Interviewer: What surface does the binder cover on ZapA, a cell division protein from Paracoccaceae? Here are the sequences.

Target: MPELTLEIGGRLYEVACESGQEASLERAAALLDAEASRLTDEMGRSVEKRMLLLAGLMLGDTMMAVEQRLANAEERIRSAEERARIAEAKSAMLAANALKLESSMHHRGAQAEIDRLQTENQAAMELLSQVLAEVDALADAAERR

Starting minibinder: SSSIGKKLSEYEKRLKKRLEKIAEYALNAAENLRDSPFFPPEKKEELERLIKQAKKILKKIKS

In silico complex, binder last:
């Protein structure tokens, strides 16, 4: 019985065949080899699909991290803005009250009112110190990005 | 890619504008306290430091 050597998917196979069947078996091997070539292409595409999936997940993770940082920064700015508006309104009120007190210095209890105004002025200054520290930090963060 | 970079730049500009306004509020408040006739005298140097800090922050943001 003659033996044929067939190449399928880059591998060699020896098969026994009946005399006169050689051309038929060679054609069958060529068709099978065409399928093996498609499988090799699909395995290459499969590896590419996994690489693209991984790249997409890495980009998604990066985007989620950026979104969280922006949300955090927005909340810090909103809080600092609210505190700054409070401090400005309070300082304006304290200034108005001080002028009123200054114009009526013969009022009984003036020293107690002066002490109260000084205490409130100090509290407002401490709030401003906190606001300015936060604004400075936020400005530095914005400048680096 | 350039579209994403432009959007991030626009957001950063908006954030800087809000920070500028906040620093202006703080500067105004500190100047109100400085000009108050009954501000504690022993805290005056600390208040002047805060005013200088606010002006420095404003200069940094506007640059």
């Amino acid at each position: 019985m003659p033996e044929l050597t067939l190449e399928i998917g880059g591998r060699l196979y020896e098969v026994a065949c009946e005399s006169g069947q050689e051309a038929s078996l060679e054609r069958a091997a060529a068709l099978l080899d065409a399928e093996a070539s498609r499988l090799t292409d699909e395995m290459g595409r499969s590896v590419e699909k996994r690489m693209l999936l991984l790249a997409g997940l890495m980009l998604g993770d990066t985007m989620m991290a950026v979104e969280q940082r922006l949300a955090n920064a927005e909340e810090r700015i909103r809080s600092a803005e609210e505190r700054a508006r409070i401090a400005e309104a309070k300082s304006a009120m304290l200034a108005a009250n001080a002028l009123k007190l200054e114009s009526s210095m013969h009022h009984r209890g003036a020293q107690a009112e002066i002490d109260r105004l000084q205490t409130e002025n100090q509290a407002a200054m401490e709030l401003l110190s906190q606001v300015l520290a936060e604004v400075d930090a936020l400005a530095d963060a914005a400048e680096r990005r | 890619s350039s579209s994403i970079g432009k959007k991030l730049s626009e957001y950063e500009k908006r954030l800087k504008k809000r920070l500028e306004k906040i620093a202006e509020y703080a500067l105004n408040a500190a100047e109100n306290l400085r000009d108050s006739p009954f501000f504690p005298p022993e805290k005056k140097e600390e208040l002047e430091r805060l005013i200088k800090q606010a002006k420095k922050i404003l200069k940094k943001i506007k640059s």

Designer: A long helical surface, where hydrophobic target residues such as I77, M125, L128, L132 and V135 are bordered by acidic ones such as E74, E81, E88 and D136. The binder lays two helices and their connecting loop along it. All structures and binding effects here come from computation, not measurement. Each trial is compared with the parent sequence, the best design up to that point.

Interviewer: What happens to binding when the binder carries Q53R?

Designer: It probably stays level, so the parent sequence stands. In the second helix, Q53 only grazes the target's L132, A133 and D136. The longer arginine rests against A133 but forms no salt bridge with D136, and the binder's F38 loses a backbone hydrogen bond to the target's Q118.

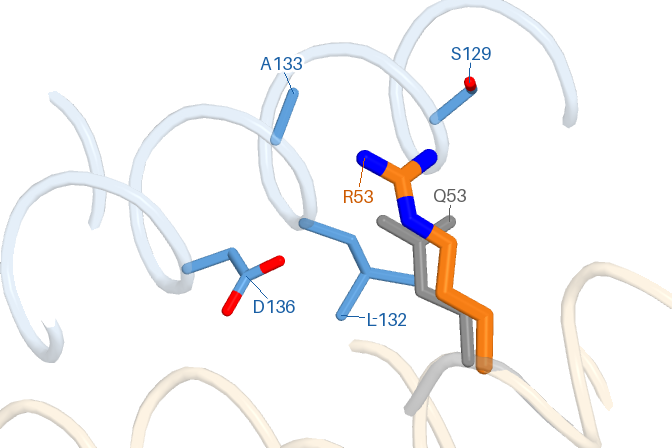
Binder substitution Q53R near the target's L132, A133 and D136, with the old side chain gray, the new one orange and target residues blue. Only one of the repeated predictions is pictured each time, with dashes for its possible hydrogen bonds; some don't hold up in repeat predictions, and the text doesn't count them.

Interviewer: Could L15F with A29E give the binder a tighter hold?

Designer: No, the predicted hold stays similar, and neither is kept. Both are in the first helix. Phenylalanine extends position 15 from the target's I77 to A73, L138 and A142. Glutamate at 29 gains a hydrogen bond to the target's S91, but brings negative charge close to E88. Gains and costs may cancel.

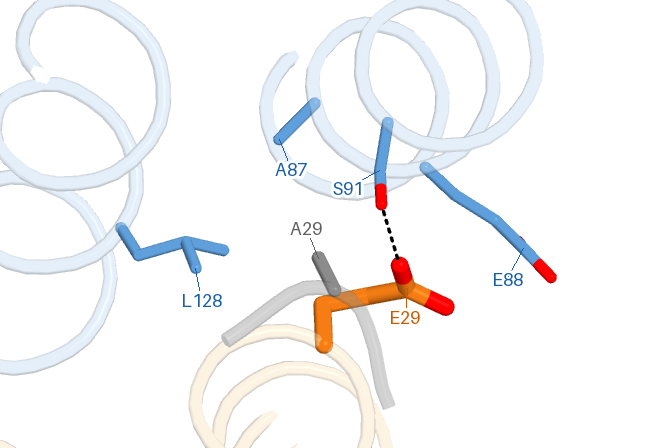
Binder substitution A29E among the target's A87, E88, S91 and L128.

Interviewer: Does L15Q compromise recognition of the target?

Designer: No, predicted recognition improves, and this becomes the parent sequence. Glutamine lies against the target's I77 just as leucine does, while far away the binder's F38 picks up the target's M105. Position 15 evidently tolerates a polar side chain, but the local contacts don't explain the gain.

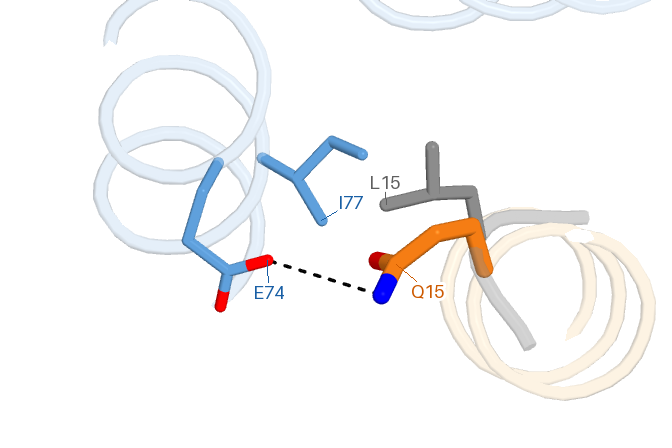
Binder substitution L15Q beside the target's E74 and I77.

Interviewer: Does L19I with A29V leave binding intact?

Designer: No, the pair is predicted to impair it and is dropped. Isoleucine at 19 keeps the target's L138 but trades A139 for I77. Valine at 29 adds the target's A87 and S91, while the binder's N32 loses its hydrogen bond to S91. Valine may crowd that neighbour, and both new side chains branch near the backbone, which helices tend to disfavor. Either could be responsible.

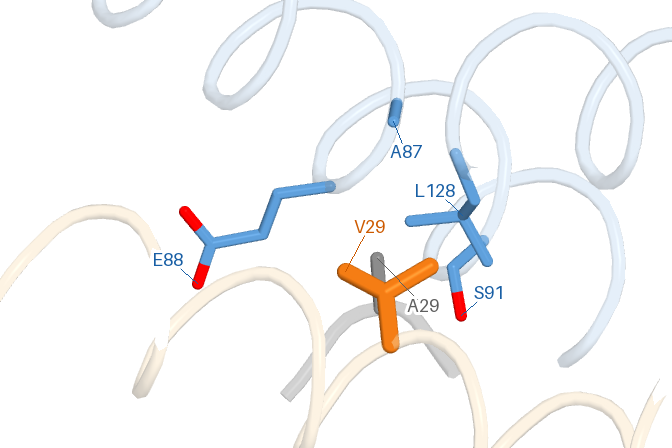
Binder substitution A29V with the target's A87, E88, S91 and L128.

Interviewer: What's the verdict on N32D?

Designer: Unfavorable, with weaker predicted binding, so N32 stays. This first-helix asparagine touches and hydrogen-bonds to the target's S91, whereas aspartate makes no lasting contact. The shapes are nearly identical, so the likely cause is losing the amide's hydrogen-bond donor, or adding negative charge near the target's E88.

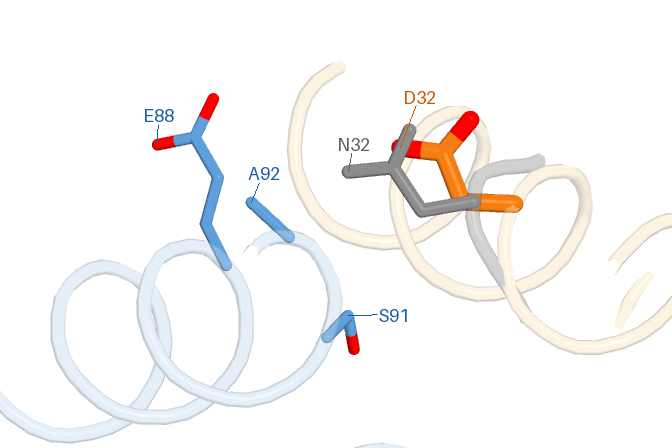
Binder substitution N32D near the target's E88, S91 and A92.

Interviewer: What happens to affinity when E12W and R18E are introduced?

Designer: Predicted affinity falls, and both are discarded. Tryptophan at 12 lies against the target's L70, A142 and R145, but gives up glutamate's salt bridge to R145. Further along the first helix, R18 forms salt bridges with the target's E74 and E81; glutamate loses them and faces E81 with a like charge. That reversal is a plausible culprit, though it isn't tested alone.

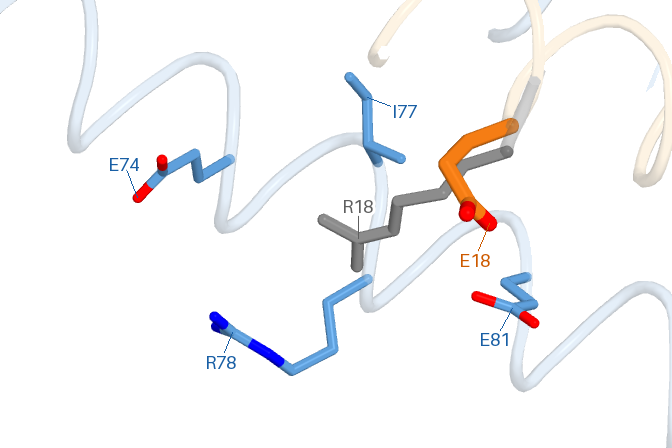
Binder substitution R18E opposite the target's E74, I77, R78 and E81.

Interviewer: What happens to binding when the binder carries L19A?

Designer: It probably deteriorates, so leucine stays. L19 reaches the target's L138 and A139, while alanine merely brushes V135. The binder's I61 also loses the target's A139. This hydrophobic patch seems to need a side chain long enough to fill it.

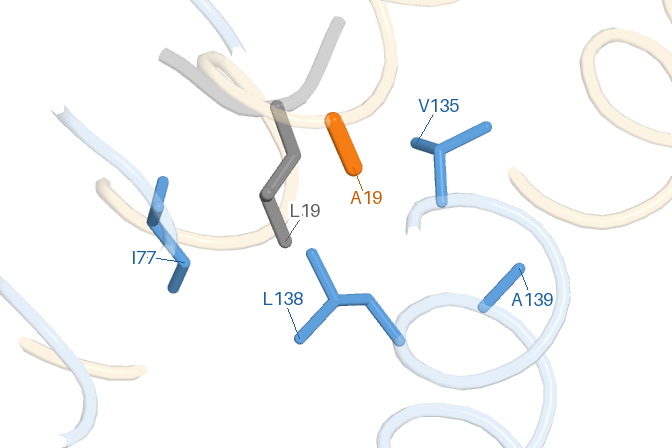
Binder substitution L19A facing the target's I77, V135, L138 and A139.

Interviewer: Could A30E with I57T tighten the hold?

Designer: No, the modelled hold is looser, and the parent sequence stands. Glutamate at 30 meets the target's L128, which alanine hardly reaches, but puts a charge against a hydrophobic side chain. In the second helix, threonine keeps I57's contacts with the target's L132 and D136 and adds a hydrogen bond to D136. The binder's A26 loses L132. Added polarity along this leucine-rich stretch may be the cost, from either substitution.

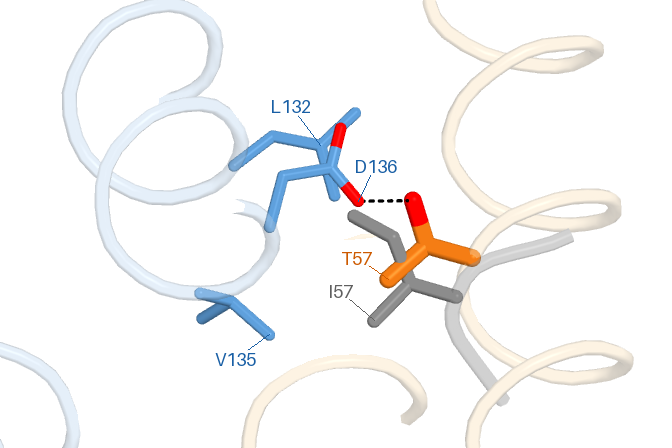
Binder substitution I57T beside the target's L132, V135 and D136.

Interviewer: Does Y25K compromise recognition?

Designer: No, recognition is predicted to improve, and K25 joins the parent sequence. Tyrosine in the first helix lies across the target's A84, R85 and E88. Lysine gives up R85, keeps the others and forms a salt bridge with E88. Complementary charge appears to be worth more here than a broad aromatic ring.

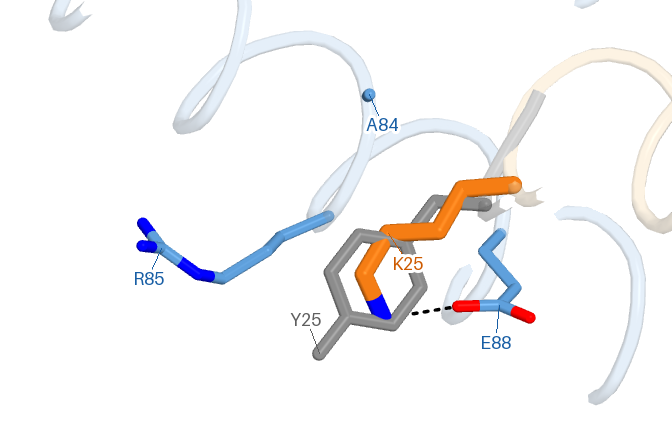
Binder substitution Y25K with the target's A84, R85 and E88.

Interviewer: Does A23D with K43P leave binding intact?

Designer: No, predicted binding is far worse, and neither is kept. In the parent sequence, A23 just skims the target's V135, and K43 lies against Q122 and M125. The variant has no reliable modelled placement, so its contacts are unknown. Aspartate could put charge in a hydrophobic spot, and proline could distort the second helix.

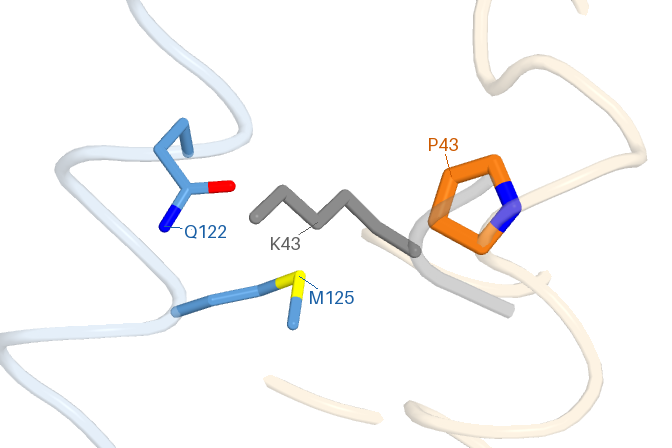
Binder substitution K43P near the target's Q122 and M125, with the variant laid onto the parent sequence's pose.

Interviewer: What's the verdict on N28K with N32G?

Designer: Unfavorable, with weaker binding expected, so both asparagines stay. N28 hydrogen-bonds to the target's E88, but lysine finds no stable partner despite its opposite charge. Glycine at 32 loses the hydrogen bond to the target's S91 and may loosen the helix. That echoes N32D, although the blame here can't be divided.

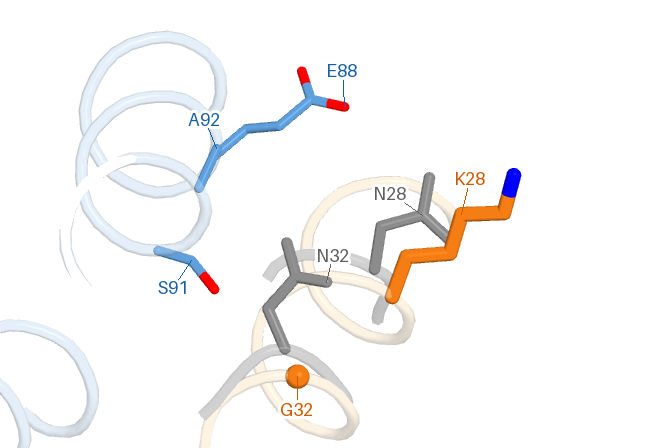
Binder substitutions N28K and N32G near the target's E88, S91 and A92.

Interviewer: What happens to affinity when D35S and F39W are introduced?

Designer: Computed affinity rises, and both enter the parent sequence. At the end of the first helix, D35 has no lasting contact, and serine only grazes the target's A95. In the loop, tryptophan covers the target's N121 and M125, as phenylalanine does. Nearby, the binder's L33 regains the target's M125 and F38 gains L117, though P37 loses A98. A larger ring or one less negative charge might seat this region better.

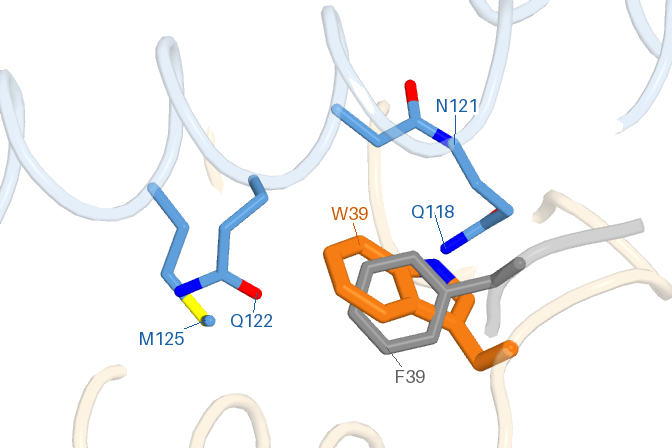
Binder substitution F39W among the target's Q118, N121, Q122 and M125.

Interviewer: What happens to binding with G5V and L50M?

Designer: It probably stays level, and neither is carried forward. G5, near the binder's start, has no steady partner, and valine scarcely reaches the target's R27. In the second helix, methionine at 50 keeps the target's L132 and exchanges S129 for M125 and L128. One hydrophobic side chain seems to serve about as well as the other.

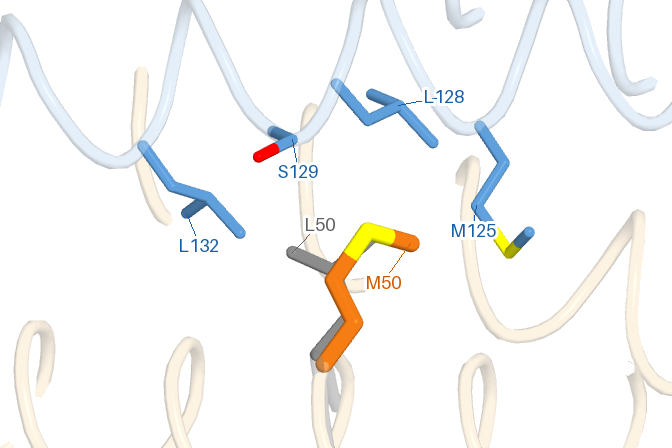
Binder substitution L50M with the target's M125, L128, S129 and L132.

Interviewer: Could I61F give a tighter hold?

Designer: No, the predicted hold is similar, so I61 stays. Near the end of the second helix, isoleucine lightly touches the target's V135 and A139, and phenylalanine settles against both. Fuller contact at this edge apparently adds little.

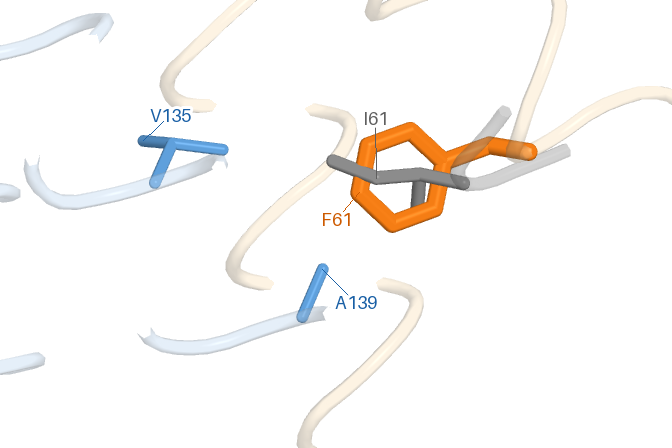
Binder substitution I61F beside the target's V135 and A139.

Interviewer: Does A30L with E31K compromise recognition?

Designer: No, it improves in the prediction, and the parent sequence takes both. Leucine at 30 rests against the target's L128, reaching it as glutamate does but with matching hydrophobic chemistry. Position 31 has no steady contact before or after, though lysine may suit the acidic surroundings. The binder's S36 also gains a hydrogen bond to the target's Q118. Neither substitution can take sole credit.

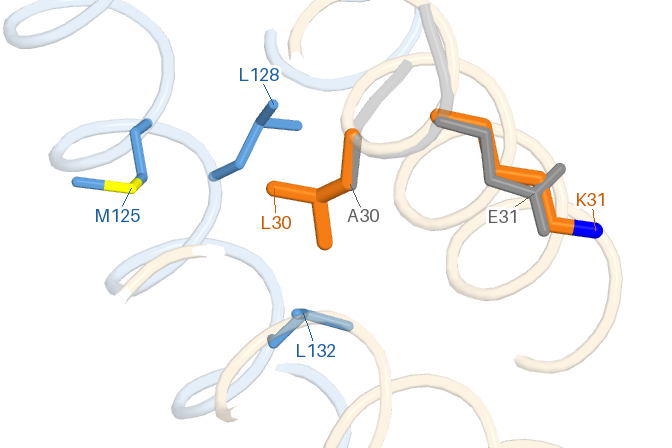
Binder substitutions A30L and E31K with the target's M125, L128 and L132.

Interviewer: Does A23S leave binding intact?

Designer: Yes, essentially untouched in the prediction, and the parent sequence stands. Serine, like alanine, only skims the target's V135. A small neutral polar group seems tolerated, which doesn't settle whether aspartate would be.

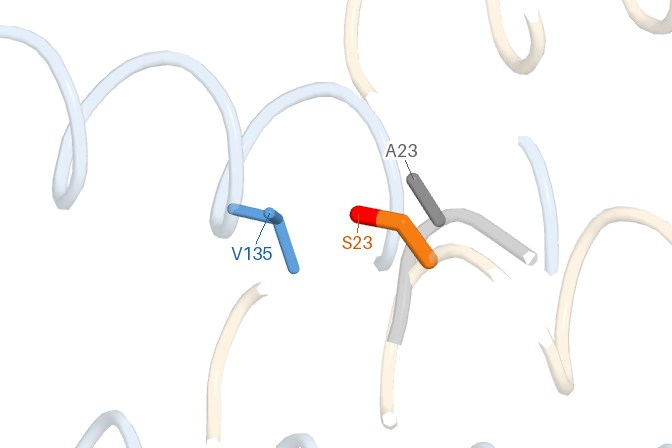
Binder substitution A23S near the target's V135.

Interviewer: Which design is best overall?

Designer: The one carrying L15Q, Y25K, A30L, E31K, D35S and F39W. It is predicted to bind far better than the start, with a confidently modelled interface.

Final sequence: SSSIGKKLSEYEKRQKKRLEKIAEKALNALKNLRSSPFWPPEKKEELERLIKQAKKILKKIKS

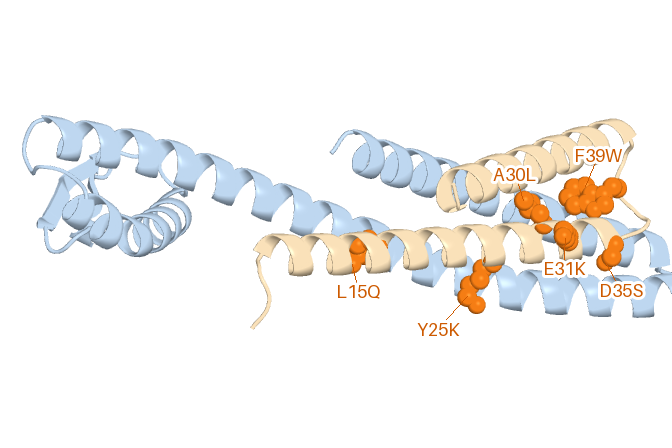
The final complex, with the target pale blue, the binder pale orange and side chains that differ from the start as orange spheres.

Interviewer: So what does this target want from a binder?

Designer: The predictions favor hydrophobic side chains along the middle: binder L19 and I22 around the target's V135, L30 against L128, L33, L47 and L50 around M125, and I57 against L132. In the loop, aromatic F38 and W39 cover the target from L101 to M125. Several of these positions are never varied, so their case rests on contacts alone.

At the borders, the predictions favor matched charges: binder R18 with the target's E74 and E81, K25 with E88, K60 with D136 and D140, and E12 with R145. Neutral amides suit binder positions 28 and 32, hydrogen-bonding to the target's E88 and S91, and glutamine suits 15.

They disfavor shrinking binder L19 or making N32 acidic. Paired substitutions also caution against reversing R18, adding polarity against the target's leucines, and placing aspartate at binder position 23 or proline at 43. Extra bulk at 53 or 61 brings no predicted gain.